# Reshaping a minibinder for a YbaB/EbfC family protein

The surface covered by the binder is a largely hydrophobic patch, formed by two helical stretches and the C-terminal tail of a YbaB/EbfC family nucleoid-associated protein from a Saprospiraceae bacterium. The binder is a helical protein of 94 residues. Every structure and outcome here is predicted, and none rests on measured binding.

Target sequence: MFGDLMGNLEEQQAVMQEKLKQITVEETMEGIKITGNATKQITNISIAKDLTINYDSEMLEDLLLTCFNRYIIKVQKIEAEESQKLMQSILPPGFGDMFK

Starting binder: SRESWRRLLRILRRDDEAARRDFLRELREADVSPEQAIFLLLVMYVYGAPDFAREVLDELDLGEEYDELGDEGLERLYDFFARNRAGLDAVANA

The two are predicted to dock like this:
Amino acid sequence: MFGDLMGNLEEQQAVMQEKLKQITVEETMEGIKITGNATKQITNISIAKDLTINYDSEMLEDLLLTCFNRYIIKVQKIEAEESQKLMQSILPPGFGDMFK
Amino acid sequence: SRESWRRLLRILRRDDEAARRDFLRELREADVSPEQAIFLLLVMYVYGAPDFAREVLDELDLGEEYDELGDEGLERLYDFFARNRAGLDAVANA
């Protein structure tokens, strides 16, 4: 029954999301540290004291921008890898045989 | 197999009518389950080929199976595959 199919897929999606939530992602750049999980939830930002005293705002903004973008790339790669595993696992048996 | 999956995704991305026609002929000759057919239709919807998905639905006479899912079921399946679009792309490019 297709209802059972949908429920199974949604359950597998939920399992993957919980796994991603358990994965810690960290990106550090020149005294800036961004910590979060692979569901794109950021849980901590750390800025070294030296940056708050000795840098102008443009310098700090540039460092933050770069660090956030690097963090985003890391999370996107991890999410894509887990999503790929999920999609491969749900491919029907014999799907490839349809193209003999 | 991974080769067949990549072939399907390539057909959907290129909008190649000849390749689509060959795929439809092969699909008609294959002994696909209704589950496999619905899965194909939803992948086609995610990759923006609803006209080709309609051709497959008509060719395989899957109207009853389609009606069993209903609008809500199809929307849930579409949302699932759309959320996993990056994974589908990764399978196709691996």
């Amino acid at each position: 029954m297709f209802g059972d199919l949908m429920g199974n897929l949604e359950e597998q999606q939920a399992v993957m999301q919980e796994k991603l939530k358990q994965i810690t992602v960290e990106e550090t750049m020149e005294g800036i540290k961004i910590t979060g999980n692979a569901t794109k939830q950021i849980t901590n930002i750390s800025i070294a004291k030296d940056l708050t005293i000795n840098y102008d705002s443009e310098m700090l903004e540039d460092l933050l921008l770069t660090c956030f973008n690097r963090y985003i790339i890391k999370v996107q790669k991890i999410e894509a890898e887990e999503s790929q595993k999920l999609m491969q696992s749900i491919l029907p048996p014999g799907f490839g045989d349809m193209f003999k | 197999s991974r080769e067949s999956w990549r072939r399907l995704l390539r057909i959907l991305r290129r909008d190649d009518e000849a390749a689509r026609r060959d795929f439809l002929r092969e699909l008609r000759e294959a002994d696909v389950s209704p589950e496999q057919a619905i899965f194909l239709l939803l992948v086609m919807y995610v990759y923006g080929a609803p006209d080709f998905a309609r051709e497959v639905l008509d060719e395989l006479d899957l109207g009853e199976e389609y009606d069993e899912l209903g609008d809500e079921g199809l929307e849930r399946l579409y949302d699932f595959f759309a959320r996993n679009r990056a994974g589908l792309d990764a399978v196709a490019n691996a």

In the starting model, the binder's first three helices meet the target's tail, from L91 to F99. Its sixth helix lies against target residues from M6 to Q13 and from S83 to I90. Each variant makes replacements in the baseline, the best binder so far, and is compared with it.

## 1. E65Q

The binder with E65Q is predicted to be comparable to the baseline. In helix 5, glutamate and glutamine both rest against target F2, so this contact appears not to need the charge. The baseline stands.

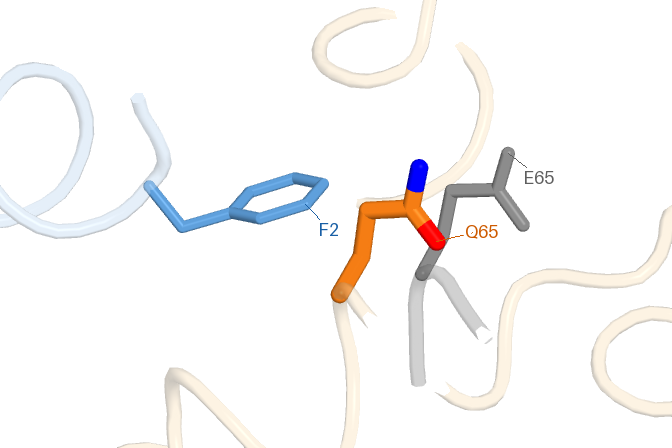
Binder E65Q beside target F2, with the old side chain gray, the new one orange and target residues blue. In every panel, a dashed line is a polar contact in that particular model; the text counts only contacts that most of the models share.

## 2. R76E and F81D

The computed effect of R76E with F81D is strongly unfavorable, and the variant cannot be placed reliably on the target. In the baseline's helix 6, R76 touches target M6 and forms a salt bridge with E10, while F81 covers target M87 and I90. Putting one acid opposite another and a second against hydrophobic side chains could each do harm. Neither is kept.

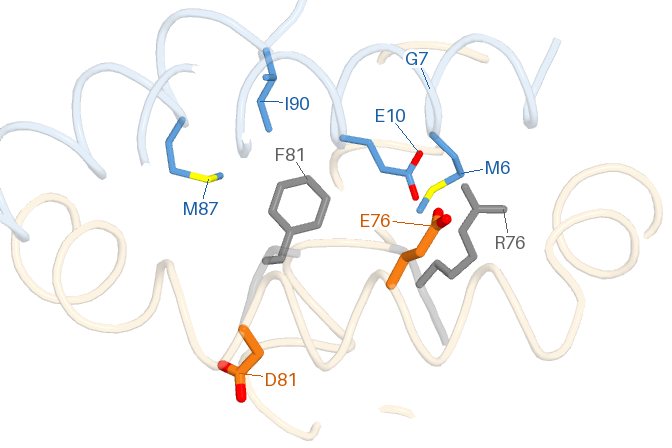
Binder R76E and F81D with target M6, E10, M87 and I90.

## 3. G87A

The G87A variant is modelled as neither stronger nor weaker than the baseline. The backbone of this helix 6 glycine hydrogen-bonds to target S83. Alanine trades that bond for contacts with target S83 and M87, suggesting there is room for a methyl group but little reward. Glycine stays.

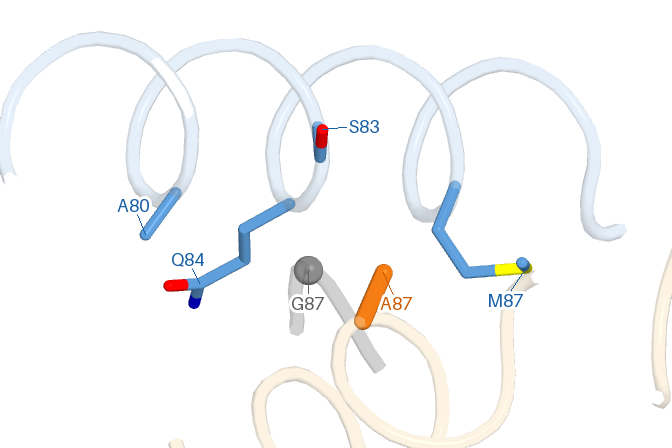
Binder G87A near target A80, S83, Q84 and M87.

## 4. G87H

After G87H, the binder is expected to show a large loss in affinity, and its position on the target becomes uncertain. Since glycine and alanine both fit, the likely problem is size: helix 6 passes too close to target S83 to admit a ring. The variant is dropped.

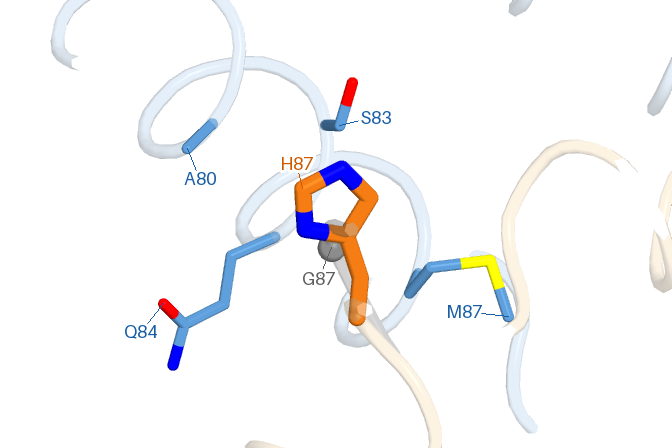
Binder G87H near target A80, S83, Q84 and M87.

## 5. S4D and F80H

The binder with S4D and F80H is a weaker predicted hit than the baseline. In helix 1, aspartate still touches target F99 but loses serine's hydrogen bond to the target G96 backbone. In helix 6, phenylalanine spans target L9, Q13, L86, M87 and I90, whereas histidine reaches only L9, E10 and Q13. Added polarity may suit these oily surroundings poorly, though the blame cannot be divided. Both are discarded.

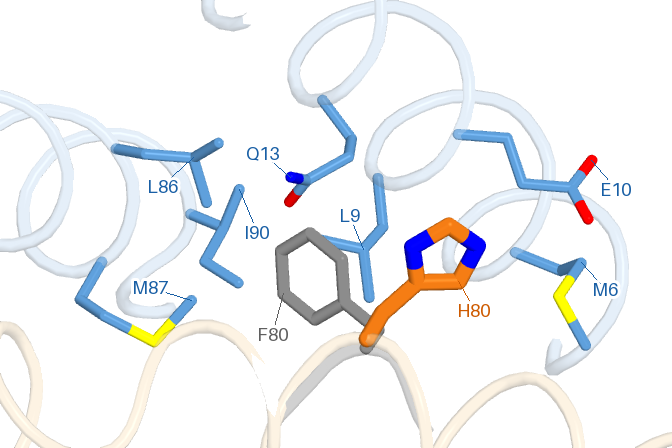
Binder F80H among target L9, E10, Q13, L86, M87 and I90.

## 6. S4Y

The predicted effect of S4Y on binding is essentially nil. Tyrosine preserves serine's contacts with target G96 and F99, including the hydrogen bond, and adds F95. Meanwhile, binder Q36 loses its bond to the target P93 backbone. The site seems to accept bulk without profiting from it, and serine stays.

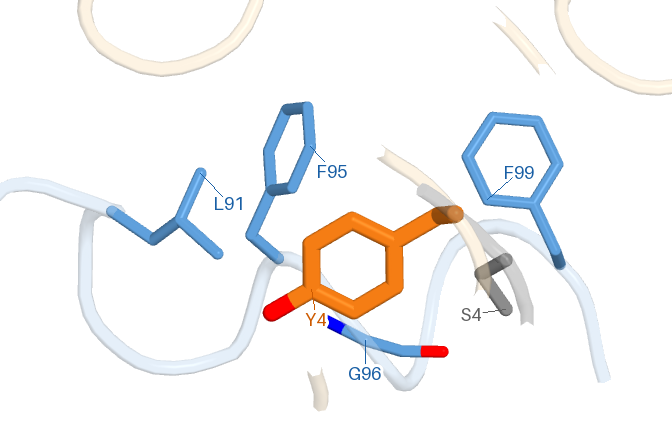
Binder S4Y beside target L91, F95, G96 and F99.

## 7. S4A and F80V

The variant carrying S4A and F80V is computed to bind about as well as the baseline. A4 touches only target F99, and V80 only target L9 and E10. Neither the hydrogen bond at position 4 nor phenylalanine's long reach appears essential, perhaps because binder L77 and N84 pick up contacts with target L9 and S83, respectively. The baseline is unchanged.

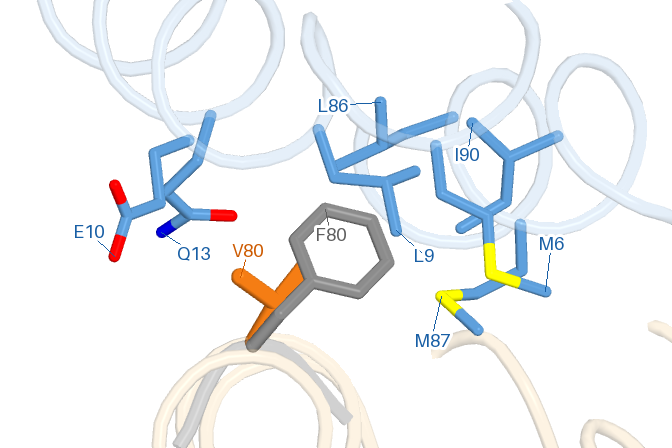
Binder F80V among target L9, E10, Q13, L86, M87 and I90.

## 8. R76K and F80L

After R76K and F80L, predicted affinity is on a par with the baseline. K76 keeps the contact with target M6 but not the salt bridge to E10, while L80 meets target L9, E10 and Q13. The bridge thus looks dispensable, at least alongside leucine. Neither replacement is adopted.

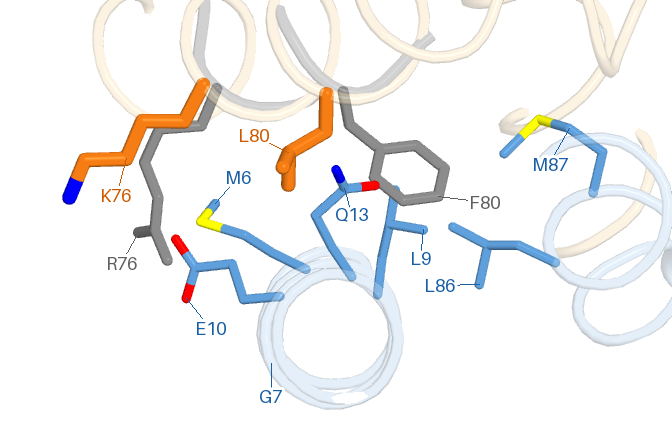
Binder F80L and R76K with target M6, L9, E10, Q13, L86 and M87.

## 9. L88E and A94L

The binder with L88E and A94L is a far weaker predicted hit, with no dependable binding geometry. In the baseline, L88 in helix 6 lies against target M87, and the terminal A94 just grazes target Q84. A charge beside methionine is a plausible culprit, but the bulkier terminus may contribute. Both are dropped.

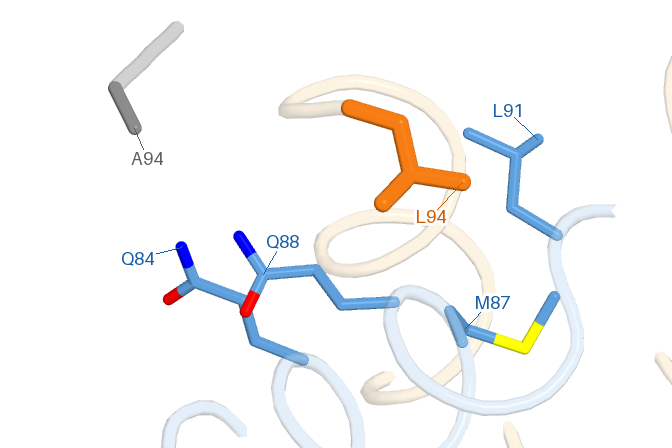
Binder A94L, laid onto the earlier design's pose, near target Q84, M87, Q88 and L91.

## 10. F80I

The computed effect of F80I is favorable. Isoleucine touches target L9 and E10, giving up the ring's contacts with Q13, L86, M87 and I90. Elsewhere, binder Q36 gains contact with target M98 and binder N84 with target S83. The variant containing F80V shows much the same changes without improving, so contacts alone do not explain the gain. F80I enters the baseline.

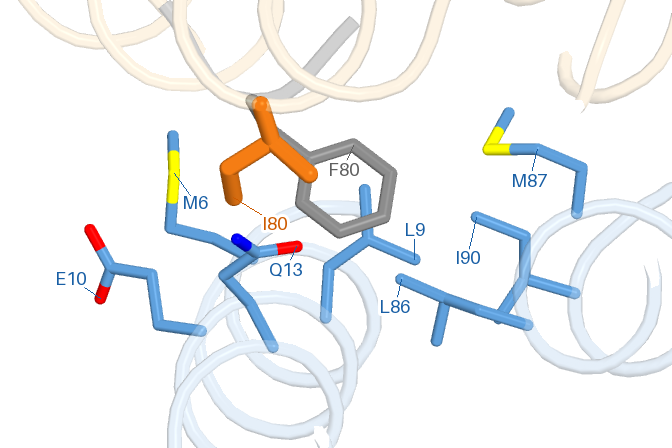
Binder F80I among target L9, E10, Q13, L86, M87 and I90.

## 11. S4A and P50D

Built on the new baseline, the variant with S4A and P50D is predicted to be neither stronger nor weaker. Here S4 touches only target F99, and alanine adds F95. Position 50, in helix 4, makes no lasting target contact as proline or aspartate. Neither is carried forward.

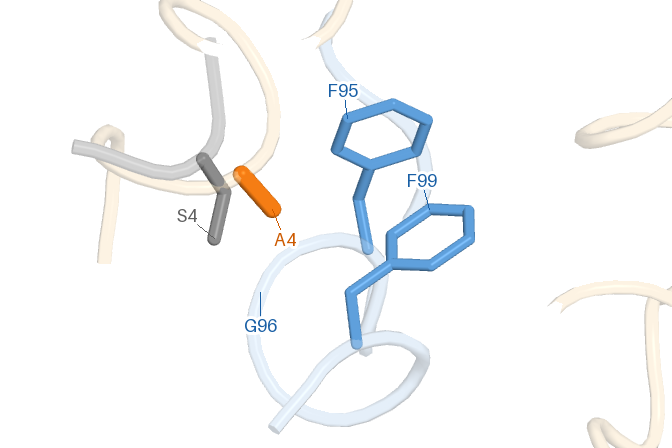
Binder S4A with target F95, G96 and F99, the old binder laid onto the new pose.

## 12. E3R and I80F

After E3R and I80F, the binder is expected to lose affinity. Position 3, in helix 1, has no steady target contact before or after. Phenylalanine recovers target Q13, L86, M87 and I90, while binder N84 no longer rests against target S83. Undoing the previous gain is the simplest explanation, although E3R is not tested alone. The baseline keeps I80.

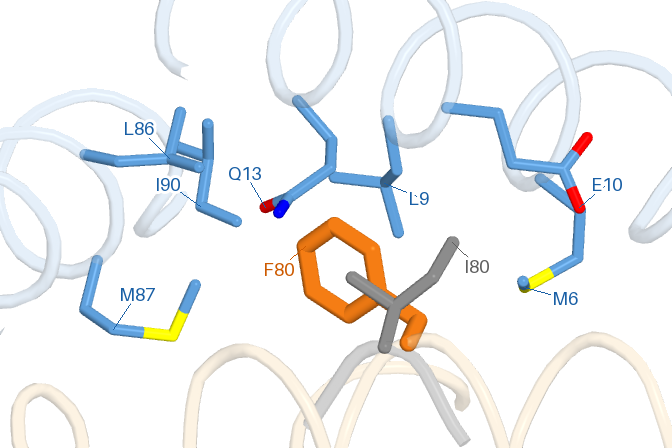
Binder I80F among target L9, E10, Q13, L86, M87 and I90.

## 13. E3R and V91I

The binder with E3R and V91I is a stronger predicted hit than the baseline. R3 again makes no steady contact. Late in helix 6, valine touches target Q84 and Q88, while the longer isoleucine touches Q84 and M87. Binder L40 also gains contact with target F95. Better hydrophobic cover of M87 may help, but the credit belongs to the pair, and both join the baseline.

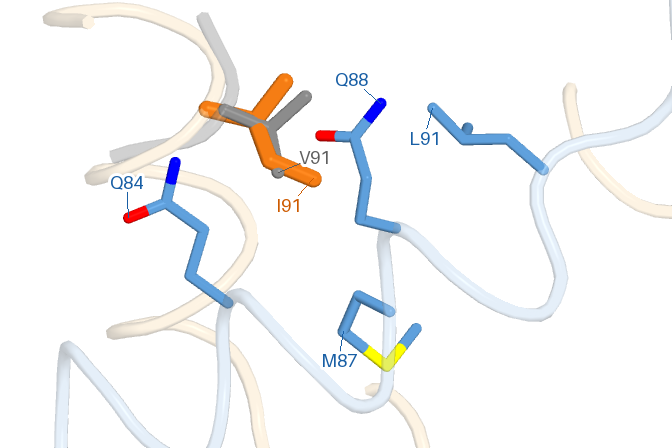
Binder V91I beside target Q84, M87, Q88 and L91.

## 14. R7Q and N84K

The modelled effect of R7Q with N84K is severely unfavorable, leaving no trustworthy placement on the target. In the baseline, R7 in helix 1 hydrogen-bonds to the target F99 backbone. N84 in helix 6 bonds to target Q13 and S83 and touches M87. A long, charged lysine probably fits that compact site badly, though losing arginine could matter too. Neither is kept.

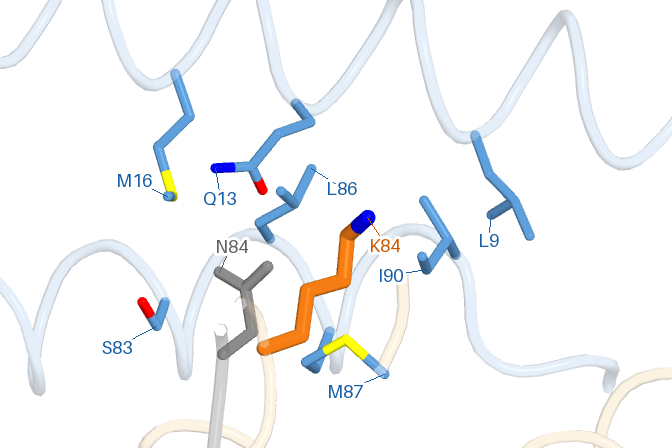
Binder N84K among target L9, Q13, S83, L86, M87 and I90.

## 15. R7L, E35Y, F81S and N84F

The variant with R7L, E35Y, F81S and N84F is predicted to be much the weaker binder. L7 loses the bond to target F99, and Y35 in helix 3 swaps contact with target P92 for a hydrogen bond to the I90 backbone. S81 abandons target L9, M87 and I90. F84 reaches those residues, plus Q13 and L86, but lacks asparagine's hydrogen bonds. The new contacts apparently cannot make up for the losses, and all four replacements are discarded.

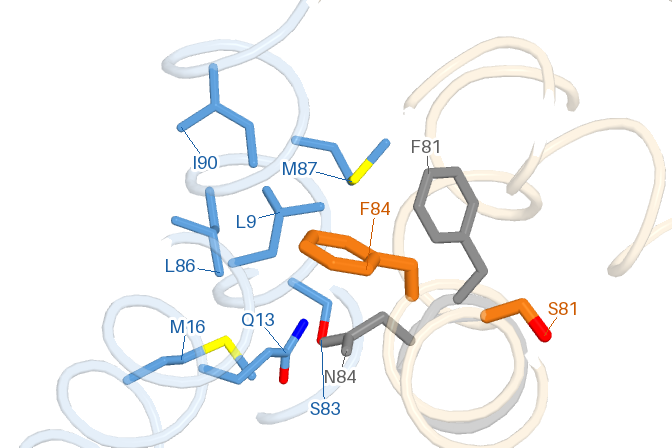
Binder N84F and F81S with target L9, Q13, S83, L86, M87 and I90.

## 16. R2S, S4A, I80F and A86P

After R2S, S4A, I80F and A86P, the binder shows a predicted gain in affinity. S2 brushes target P93, where arginine had no steady contact, and A4 trades a hydrogen bond to target G96 for contacts with F95 and F99. The target's tail also gains contacts with binder S1, R3 and W5, while losing some with L8, F23 and V32.

In helix 6, F80 again reaches target L86, M87 and I90, and P86 touches target A80 as alanine did. Since I80F earlier accompanied a loss, its value may depend on the surrounding sequence, or the other replacements may outweigh it. All four enter the baseline.

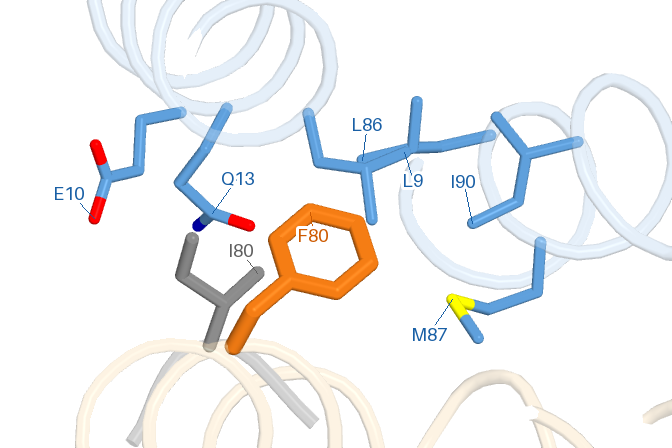
Binder I80F among target L9, E10, Q13, L86, M87 and I90.

## 17. A90H

The binder with A90H is a weaker predicted hit than the baseline. This helix 6 alanine touches only target Q84, whereas histidine hydrogen-bonds to Q84 and also reaches target A80 and E81. However, binder S1, R3 and A4 lose contacts with the target's tail as L8, F23 and V32 regain theirs. The larger side chain may disturb the overall fit. Alanine stays.

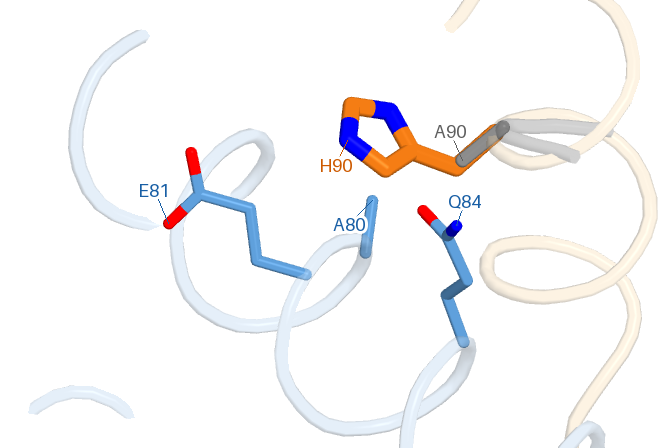
Binder A90H beside target A80, E81 and Q84.

## What this target wants from a binder

The best design is variant 16, which carries R2S, E3R, S4A, A86P and V91I, with position 80 back at phenylalanine. It is predicted to bind far better than the starting binder, and its interface is modelled with confidence.

Final binder: SSRAWRRLLRILRRDDEAARRDFLRELREADVSPEQAIFLLLVMYVYGAPDFAREVLDELDLGEEYDELGDEGLERLYDFFARNRPGLDAIANA

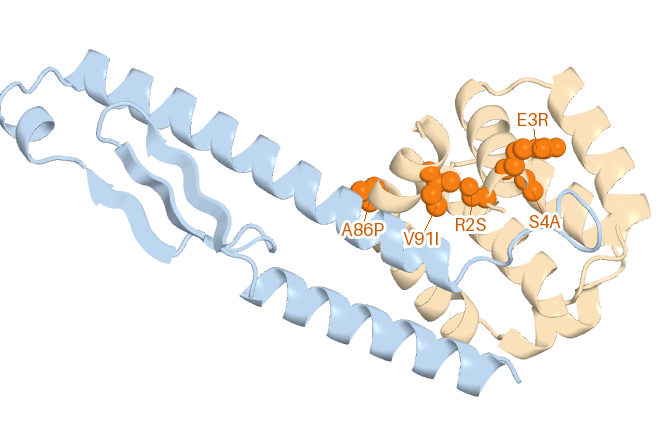
The final complex, with the target pale blue, the binder pale orange and side chains that differ from the start as orange spheres.

The predictions favor hydrophobic cover of the target's tail and helices. In the final model, binder W5, L8, F23, L27, V32 and L40 surround target F95, F39 meets target L5, L91 and P92, and I38 and L69 meet target F2. These positions are never varied, so their importance is inferred from structure alone.

Along binder helix 6, the predictions favor nonpolar F81, L88 and I91 against target M87, and a compact hydrogen-bonding asparagine at 84, between target Q13 and S83. Position 80 does best with isoleucine or phenylalanine, depending on the accompanying replacements. Positions 87 and 90 do best kept small. Position 76 accepts arginine or lysine near target E10, and position 4 accepts serine, alanine or tyrosine.

The predictions disfavor histidine at binder positions 87 and 90. Less certainly, because these replacements come in groups, they also disfavor acids at 4, 76, 81 and 88, histidine at 80, serine at 81, and the loss of R7 or N84. Additional contacts alone are no guarantee of better predicted binding.